Binding a PAS domain-containing protein with a minibinder

The target was a PAS domain-containing protein, possibly a single domain of it. Its site combined strands, neighboring loops and short helical stretches, with both nonpolar and charged side chains.

Target sequence: MALEWISAVNDTAYISLDKQGRVYVNSAARSLIGLPTNAPFQLTIGYDAAESCLVVAKPEKVKTDAQPFKFDKRAYSKAARRVLEGAGLEDRELPLRFFLIGDGEASKQPHLAYPKGTYAFSLS

The starting minibinder, 79 residues long: GFFLSLFRDPRDFLAFLEARVRRVRERGGMTRRLLREFEEEAERLLARFRREASGAERAMVENVVRRARERLRELREAV

This is the structural model for those sequences.
């Protein structure tokens, strides 16, 4: 017989785009990816339109010609419209929230098969 | 849009394509428009792999390109 407790707190990893045009990486997502707390960081951001998900990685983990996004020490980047444009979501209204697919790296999701060091966040 | 340029290893991209074909056959989720965008990005990535291949990598990269194009044809048939 299995007993499962329900947590009062949902500490789900997410990336949000807010009404002020900012991209935010929450603390659960930063911890999972290995991004610093209270210090600026960079993140490579891509989008998979067929899966409706953002795909992100630390810049050193992937090779790309795209410039990484710069985030301040509060984990904000003033780049939400650029992300929407790159994703082909220019007609979407903010705010938007993208939740982690799975519980770890995207490479562990067989149906996604993204490179090691990437994390996928689904549009909700 | 798609962001296929994040693939460094041609063999990882091939595995990704194999997974995507299975996904689309099973669940759908790709329109003709998205397929065209995907194919365009995939061909740019394959061209990059060929440009960057060292002499030692050339045979492996050409094999990946050939197999990737086969997977793209299968993807087109699934859409």
């Amino acid at each position: 017989m299995a007993l499962e407790w329900i947590s009062a707190v949902n500490d789900t990893a997410y990336i949000s785009l807010d009404k002020q045009g900012r991209v935010y990486v929450n603390s659960a997502a930063r911890s999972l990816i290995g991004l610093p707390t209270n210090a600026p960081f960079q993140l490579t951001i891509g989008y998979d339109a067929a899966e409706s998900c953002l795909v992100v990685a630390k810049p050193e983990k992937v090779k790309t010609d795209a410039q990484p996004f710069k985030f301040d020490k509060r984990a904000y980047s003033k780049a939400a419209r650029r992300v929407l444009e790159g994703a082909g979501l220019e007609d979407r209204e903010l705010p938007l929230r993208f939740f982690l697919i799975g519980d770890g790296e995207a490479s562990k999701q067989p149906h996604l098969a993204y490179p090691k060091g990437t994390y996928a966040f689904s549009l909700s | 849009g798609f962001f296929l340029s994040l693939f460094r290893d041609p063999r990882d991209f091939l595995a990704f394509l194999e997974a995507r074909v299975r996904r689309v056959r099973e669940r759908g989720g790709m329109t003709r428009r998205l397929l065209r965008e995907f194919e365009e990005e995939a061909e740019r990535l394959l061209a990059r792999f060929r440009r960057e291949a060292s002499g030692a990598e050339r045979a492996m990269v050409e094999n990946v390109v050939r197999r990737a194009r086969e997977r793209l044809r299968e993807l087109r048939e699934a859409v």

All structures, and all judgments of stronger, weaker or unchanged binding, were computed rather than measured. Each design was made from, and compared with, the best so far, called the parent sequence. Mutations always refer to the binder.

With p.Phe3Tyr and p.Gly29Ile, predicted engagement with the target remained about steady. In the binder's N-terminal loop, Tyr3 kept phenylalanine's contact with target Gly46 and added Tyr47. In another loop, Gly29 had grazed target Ala50, whereas Ile29 lay against Ala50 and Glu51. The added contact brought no clear benefit, and neither mutation was kept.

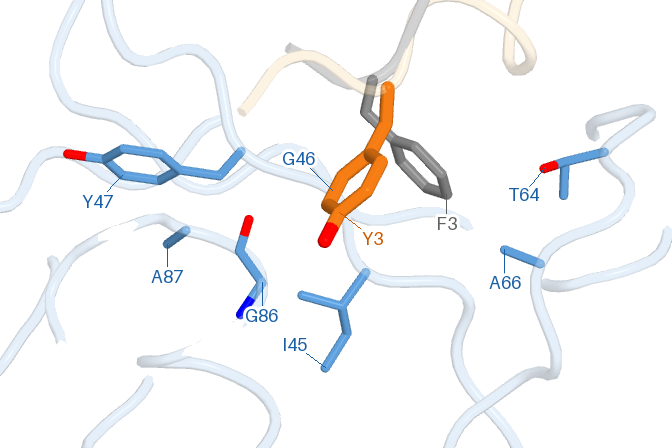
The p.Phe3Tyr mutation is shown near target Gly46 and Tyr47, with the old side chain gray, the new one orange and target residues blue. In every panel, a dashed line is a polar contact in that particular model; the text counts only contacts that most of the models share.

Relative to the parent sequence, p.Phe3Arg with p.Ser5Leu was predicted to bind worse. Phe3 had rested on target Gly46, and its loop neighbor Ser5 had hydrogen-bonded to target Thr64. The variant could not be placed reliably, but losing the hydroxyl or putting a charge in place of the ring may have hurt.

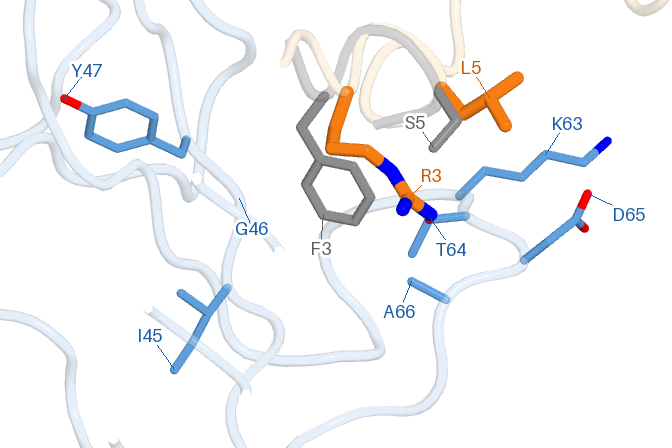
The p.Phe3Arg and p.Ser5Leu mutations are shown near target Gly46 and Thr64.

The design carrying p.Gly1Gln and p.Arg67Gln bound better in the prediction and became the parent sequence. Gly1 had made a backbone hydrogen bond with target Ala49; Gln1 instead brushed Tyr47, Gly86 and Ala87. Position 67, in the binder's third helix, had no lasting target contact before or after. These contacts did not explain the gain, and neither mutation could be credited alone.

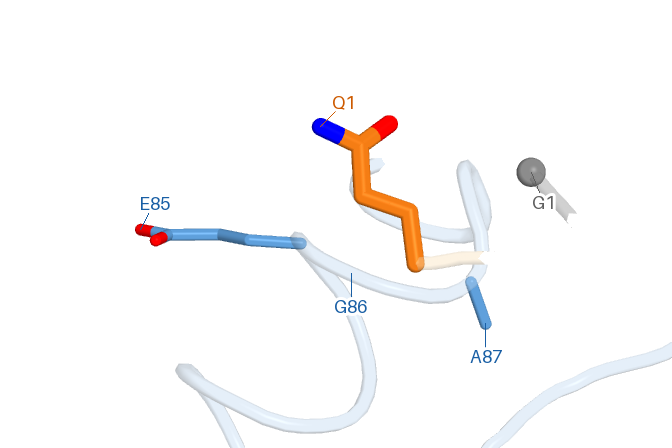
The p.Gly1Gln mutation appears near target Gly86 and Ala87, with the old binder overlaid on the new pose.

When introduced into this binder, p.Arg23Lys greatly impaired predicted binding. Arg23, in the first helix, had formed a salt bridge with target Glu51 while lying against His111. Lysine kept the bridge and pressed against Glu51, but lost His111. Charge alone thus seemed insufficient, perhaps because arginine's flat guanidinium group covers a ring better than lysine's amine.

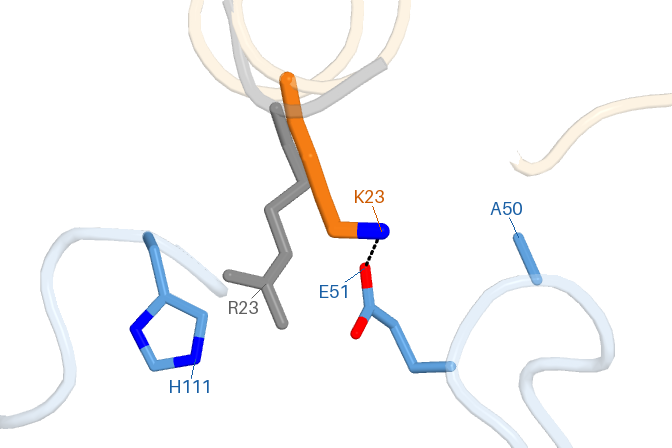
The p.Arg23Lys mutation is shown with target Glu51 and His111.

With p.Phe16Trp and p.Arg23Gln, both in the first helix, modelled engagement faded sharply. Phe16 had sat against target Ala113 and Tyr114, and Arg23 against Glu51 and His111. No dependable pose emerged. Tryptophan's bulk, glutamine's lack of charge, or both could have been responsible.

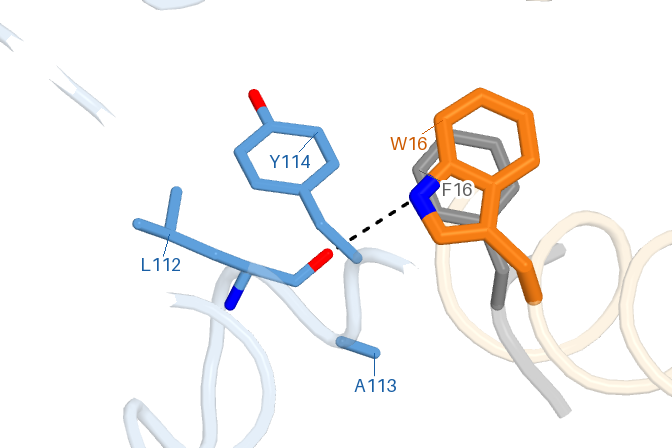
The p.Phe16Trp mutation is shown with target Ala113 and Tyr114.

Compared with the parent sequence, p.Phe7Val with p.Phe16Val was expected to bind far worse. The binder's loop residue Phe7 had covered target Pro115, next to Phe16's partners Ala113 and Tyr114. The new arrangement was uncertain, but short, branched valines plausibly could not span the surface those rings had occupied.

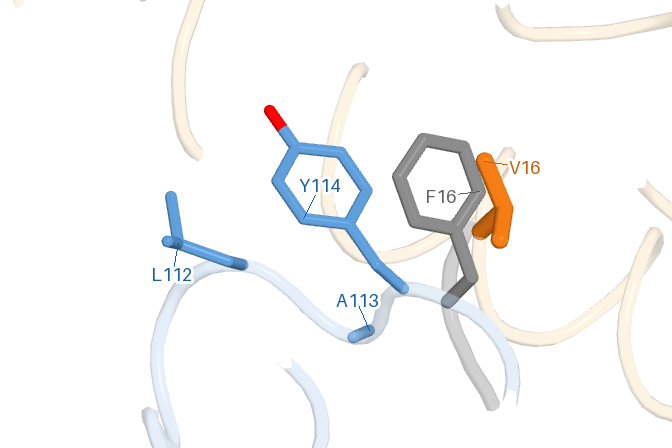
The p.Phe16Val mutation appears beside target Leu112, Ala113 and Tyr114.

The p.Phe16Tyr variant bound far worse in the model. Tyr16 still met target Ala113 and Tyr114, and binder Glu52 gained packing against target Lys63, so the contacts left the loss unexplained. Tyrosine adds only a hydroxyl, which can be costly if removed from water without finding a hydrogen-bond partner.

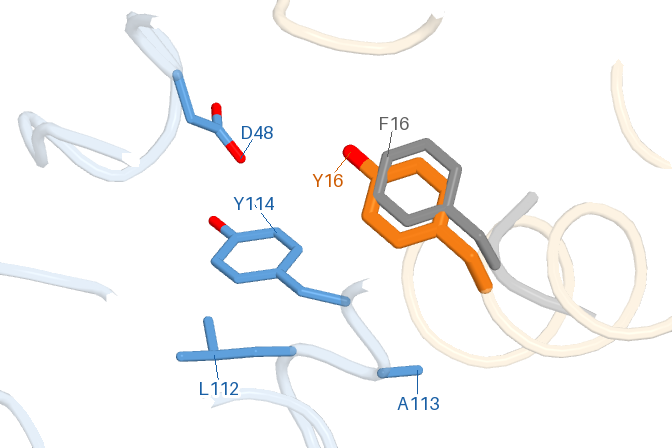
The p.Phe16Tyr mutation is shown with target Asp48, Ala113 and Tyr114.

Introducing p.Phe3His severely impaired computed binding. In this parent sequence, Phe3 nestled among target Gly46, Tyr47, Asp48, Val55 and Tyr114; histidine retained only Gly46. Binder Leu6 also shifted, trading target Val55 and Thr64 for Tyr114, Pro115 and a backbone hydrogen bond with Lys63. Since tyrosine had seemed tolerated in an earlier pair, histidine's smaller, more polar ring was a likely cause.

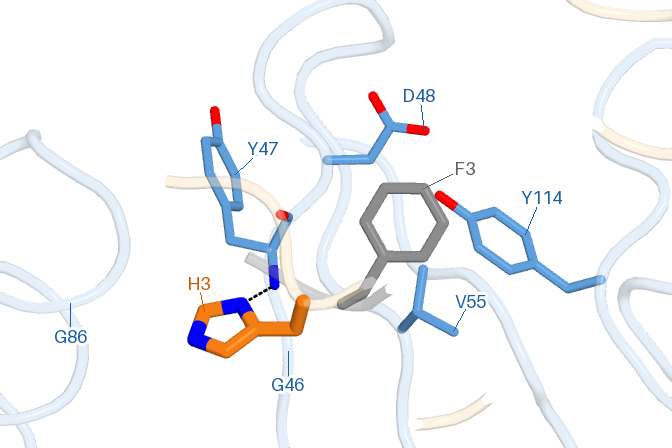
The p.Phe3His mutation appears among target Gly46, Val55 and Tyr114.

The p.Ala19Val variant's predicted engagement intensified, and it became the parent sequence. From the first helix, Ala19 had only skimmed target Pro110, His111 and Ala113. Valine settled against His111 and Ala113, suggesting that its extra methyl groups filled a small gap beside this target loop.

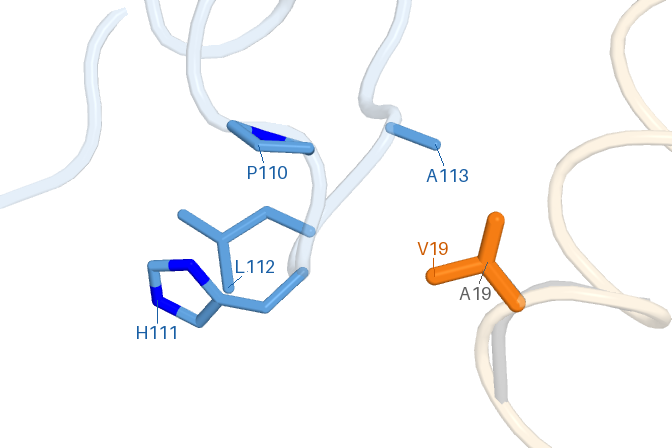
The p.Ala19Val mutation is shown with target Pro110, His111 and Ala113.

Relative to that parent sequence, p.Phe7Met with p.Arg20Met was predicted to bind far worse. Phe7 had leaned on target Pro115, and Arg20, in the first helix, had formed a salt bridge with target Asp48. The complex could not be modelled with confidence. Methionine offers neither a ring nor a charge, so either loss might have mattered.

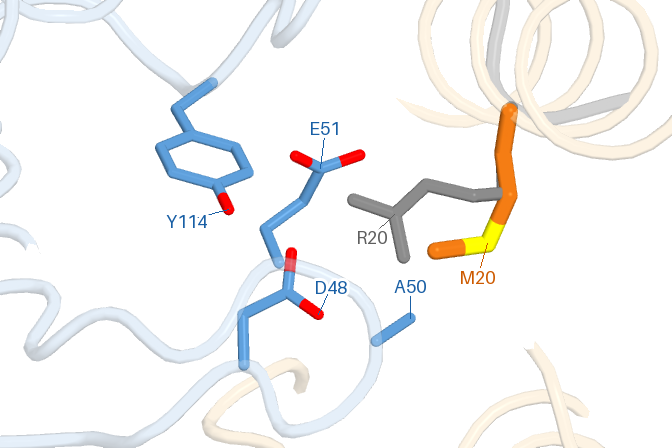
The p.Arg20Met mutation appears near target Asp48, with the variant overlaid on the earlier design's pose.

The design with p.Arg23Gln alone bound worse in the prediction. Gln23 kept arginine's contact with target His111 but lost Glu51, which formed a salt bridge with binder Arg27, possibly softening the loss. Lysine had preserved the opposite half of the interaction, so arginine's advantage probably lay in doing both jobs.

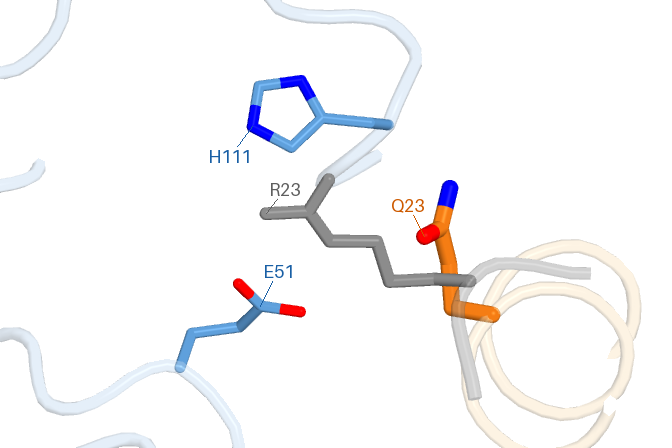
The p.Arg23Gln mutation is shown with target Glu51 and His111.

Placed in this binder, p.Val19Tyr greatly weakened modelled binding. Tyrosine kept valine's target partners, His111 and Ala113, and added Leu112 and a hydrogen bond to the His111 backbone. However, binder Arg23 lost its hold on target His111. The large ring may have crowded out a useful neighbor, at a cost exceeding its own gains.

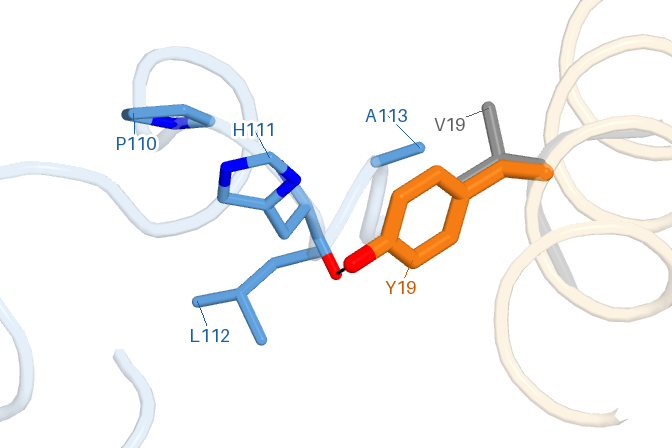
The p.Val19Tyr mutation appears beside target His111, Leu112 and Ala113.

With p.Phe7Tyr and p.Phe16Asp, predicted engagement fell steeply. Phe7 had contacted target Pro115, and Phe16 target Tyr114; their replacements could not be positioned reliably. A short, charged aspartate seemed a poor match for that surface, although the effect of Tyr7 could not be separated.

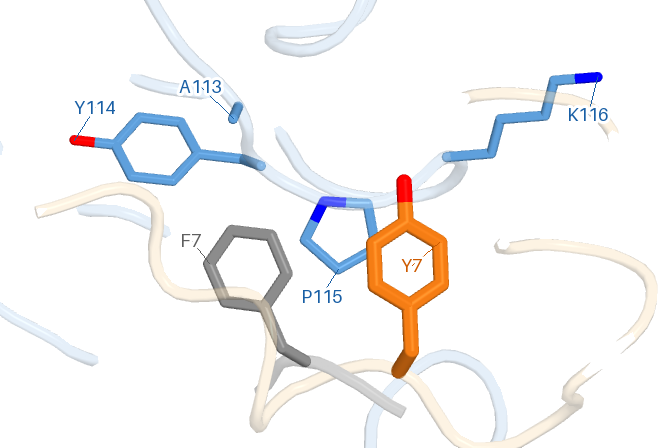
The p.Phe7Tyr mutation is shown with target Tyr114 and Pro115.

Against the parent sequence, p.Phe3Leu with p.Arg20Asp was expected to bind far worse. Phe3 had lain between the target's strands and Tyr114, while Arg20 had paired with target Asp48. No trustworthy pose resulted. Aspartate may have turned attraction into repulsion, and leucine may have filled the ring's space poorly.

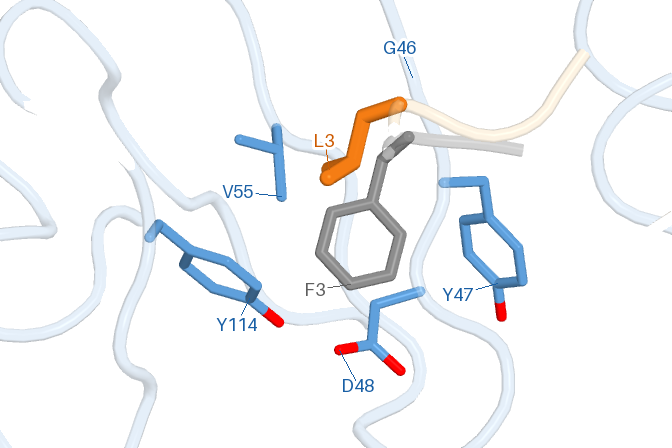
The p.Phe3Leu mutation appears among target Gly46, Val55 and Tyr114.

The design combining p.Arg20Tyr and p.Leu34Gln bound far worse in the model. Beside Arg20's bridge to target Asp48, Leu34 in the binder's second helix had touched target Ala49. With the new pose unresolved, the lost charge and the lost nonpolar side chain both remained possible causes.

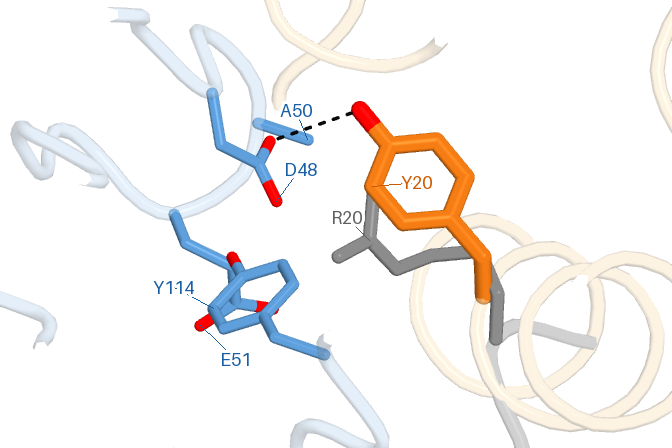
The p.Arg20Tyr mutation is shown with target Asp48, Glu51 and Tyr114.

Introduced together, p.Leu6Met and p.Glu77Arg improved predicted binding, and both were kept. The binder's loop residue Leu6 had contacted target Val55, Val62 and Thr64. Met6 retained the valines, left Thr64, reached Thr44 and Pro115, and made a backbone hydrogen bond with Lys63. Binder Asp12 also gained a salt bridge with target Lys116. Methionine's flexible reach may have helped, but position 77 in the third helix, though without stable target contact in either form, could have contributed indirectly.

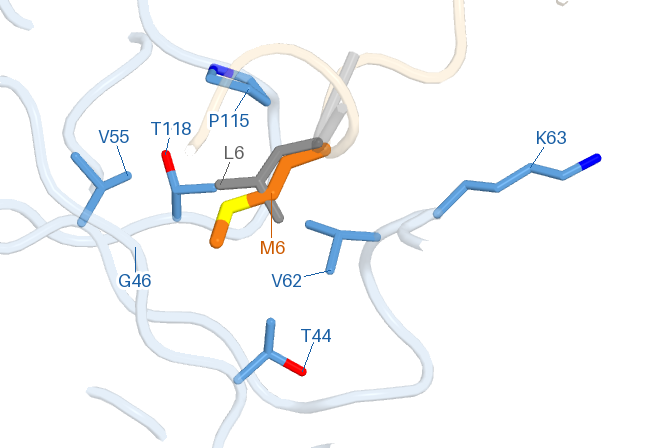
The p.Leu6Met mutation appears among target Thr44, Val55, Val62, Lys63 and Pro115.

This design was the best overall, carrying p.Gly1Gln, p.Leu6Met, p.Ala19Val, p.Arg67Gln and p.Glu77Arg. It was predicted to bind far better than the starting minibinder, with a confidently modelled interface.

Final sequence: QFFLSMFRDPRDFLAFLEVRVRRVRERGGMTRRLLREFEEEAERLLARFRREASGAERAMVENVVRQARERLRELRRAV

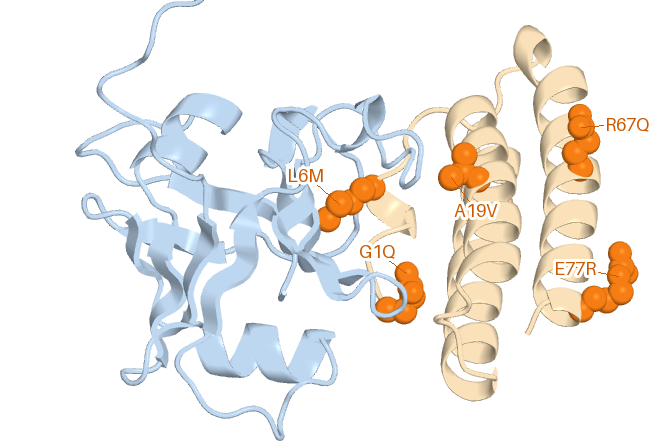
The whole final complex is shown with the target pale blue, the binder pale orange and side chains that differ from the start as orange spheres.

The predictions favored a binder that laid a largely nonpolar N-terminal loop across the target's strands and adjoining loops. That meant phenylalanine, or perhaps tyrosine, at position 3 and, on evidence from paired mutations only, serine at 5, methionine at 6 and phenylalanine at 7. Binder Phe2, Asp12, Leu34 and Glu52 made further contacts that were never tested individually.

Along the first helix, the predictions favored phenylalanine at 16 against target Ala113 and Tyr114, a modest valine at 19 against His111 and Ala113, and arginine at 23 to reach both Glu51 and His111. Arginine at 20, facing target Asp48, also seemed preferred, though it was only changed in pairs. They disfavored histidine at 3, an added hydroxyl at 16, a bulky ring at 19, and replacements at 23 that preserved only the charge or only the packing.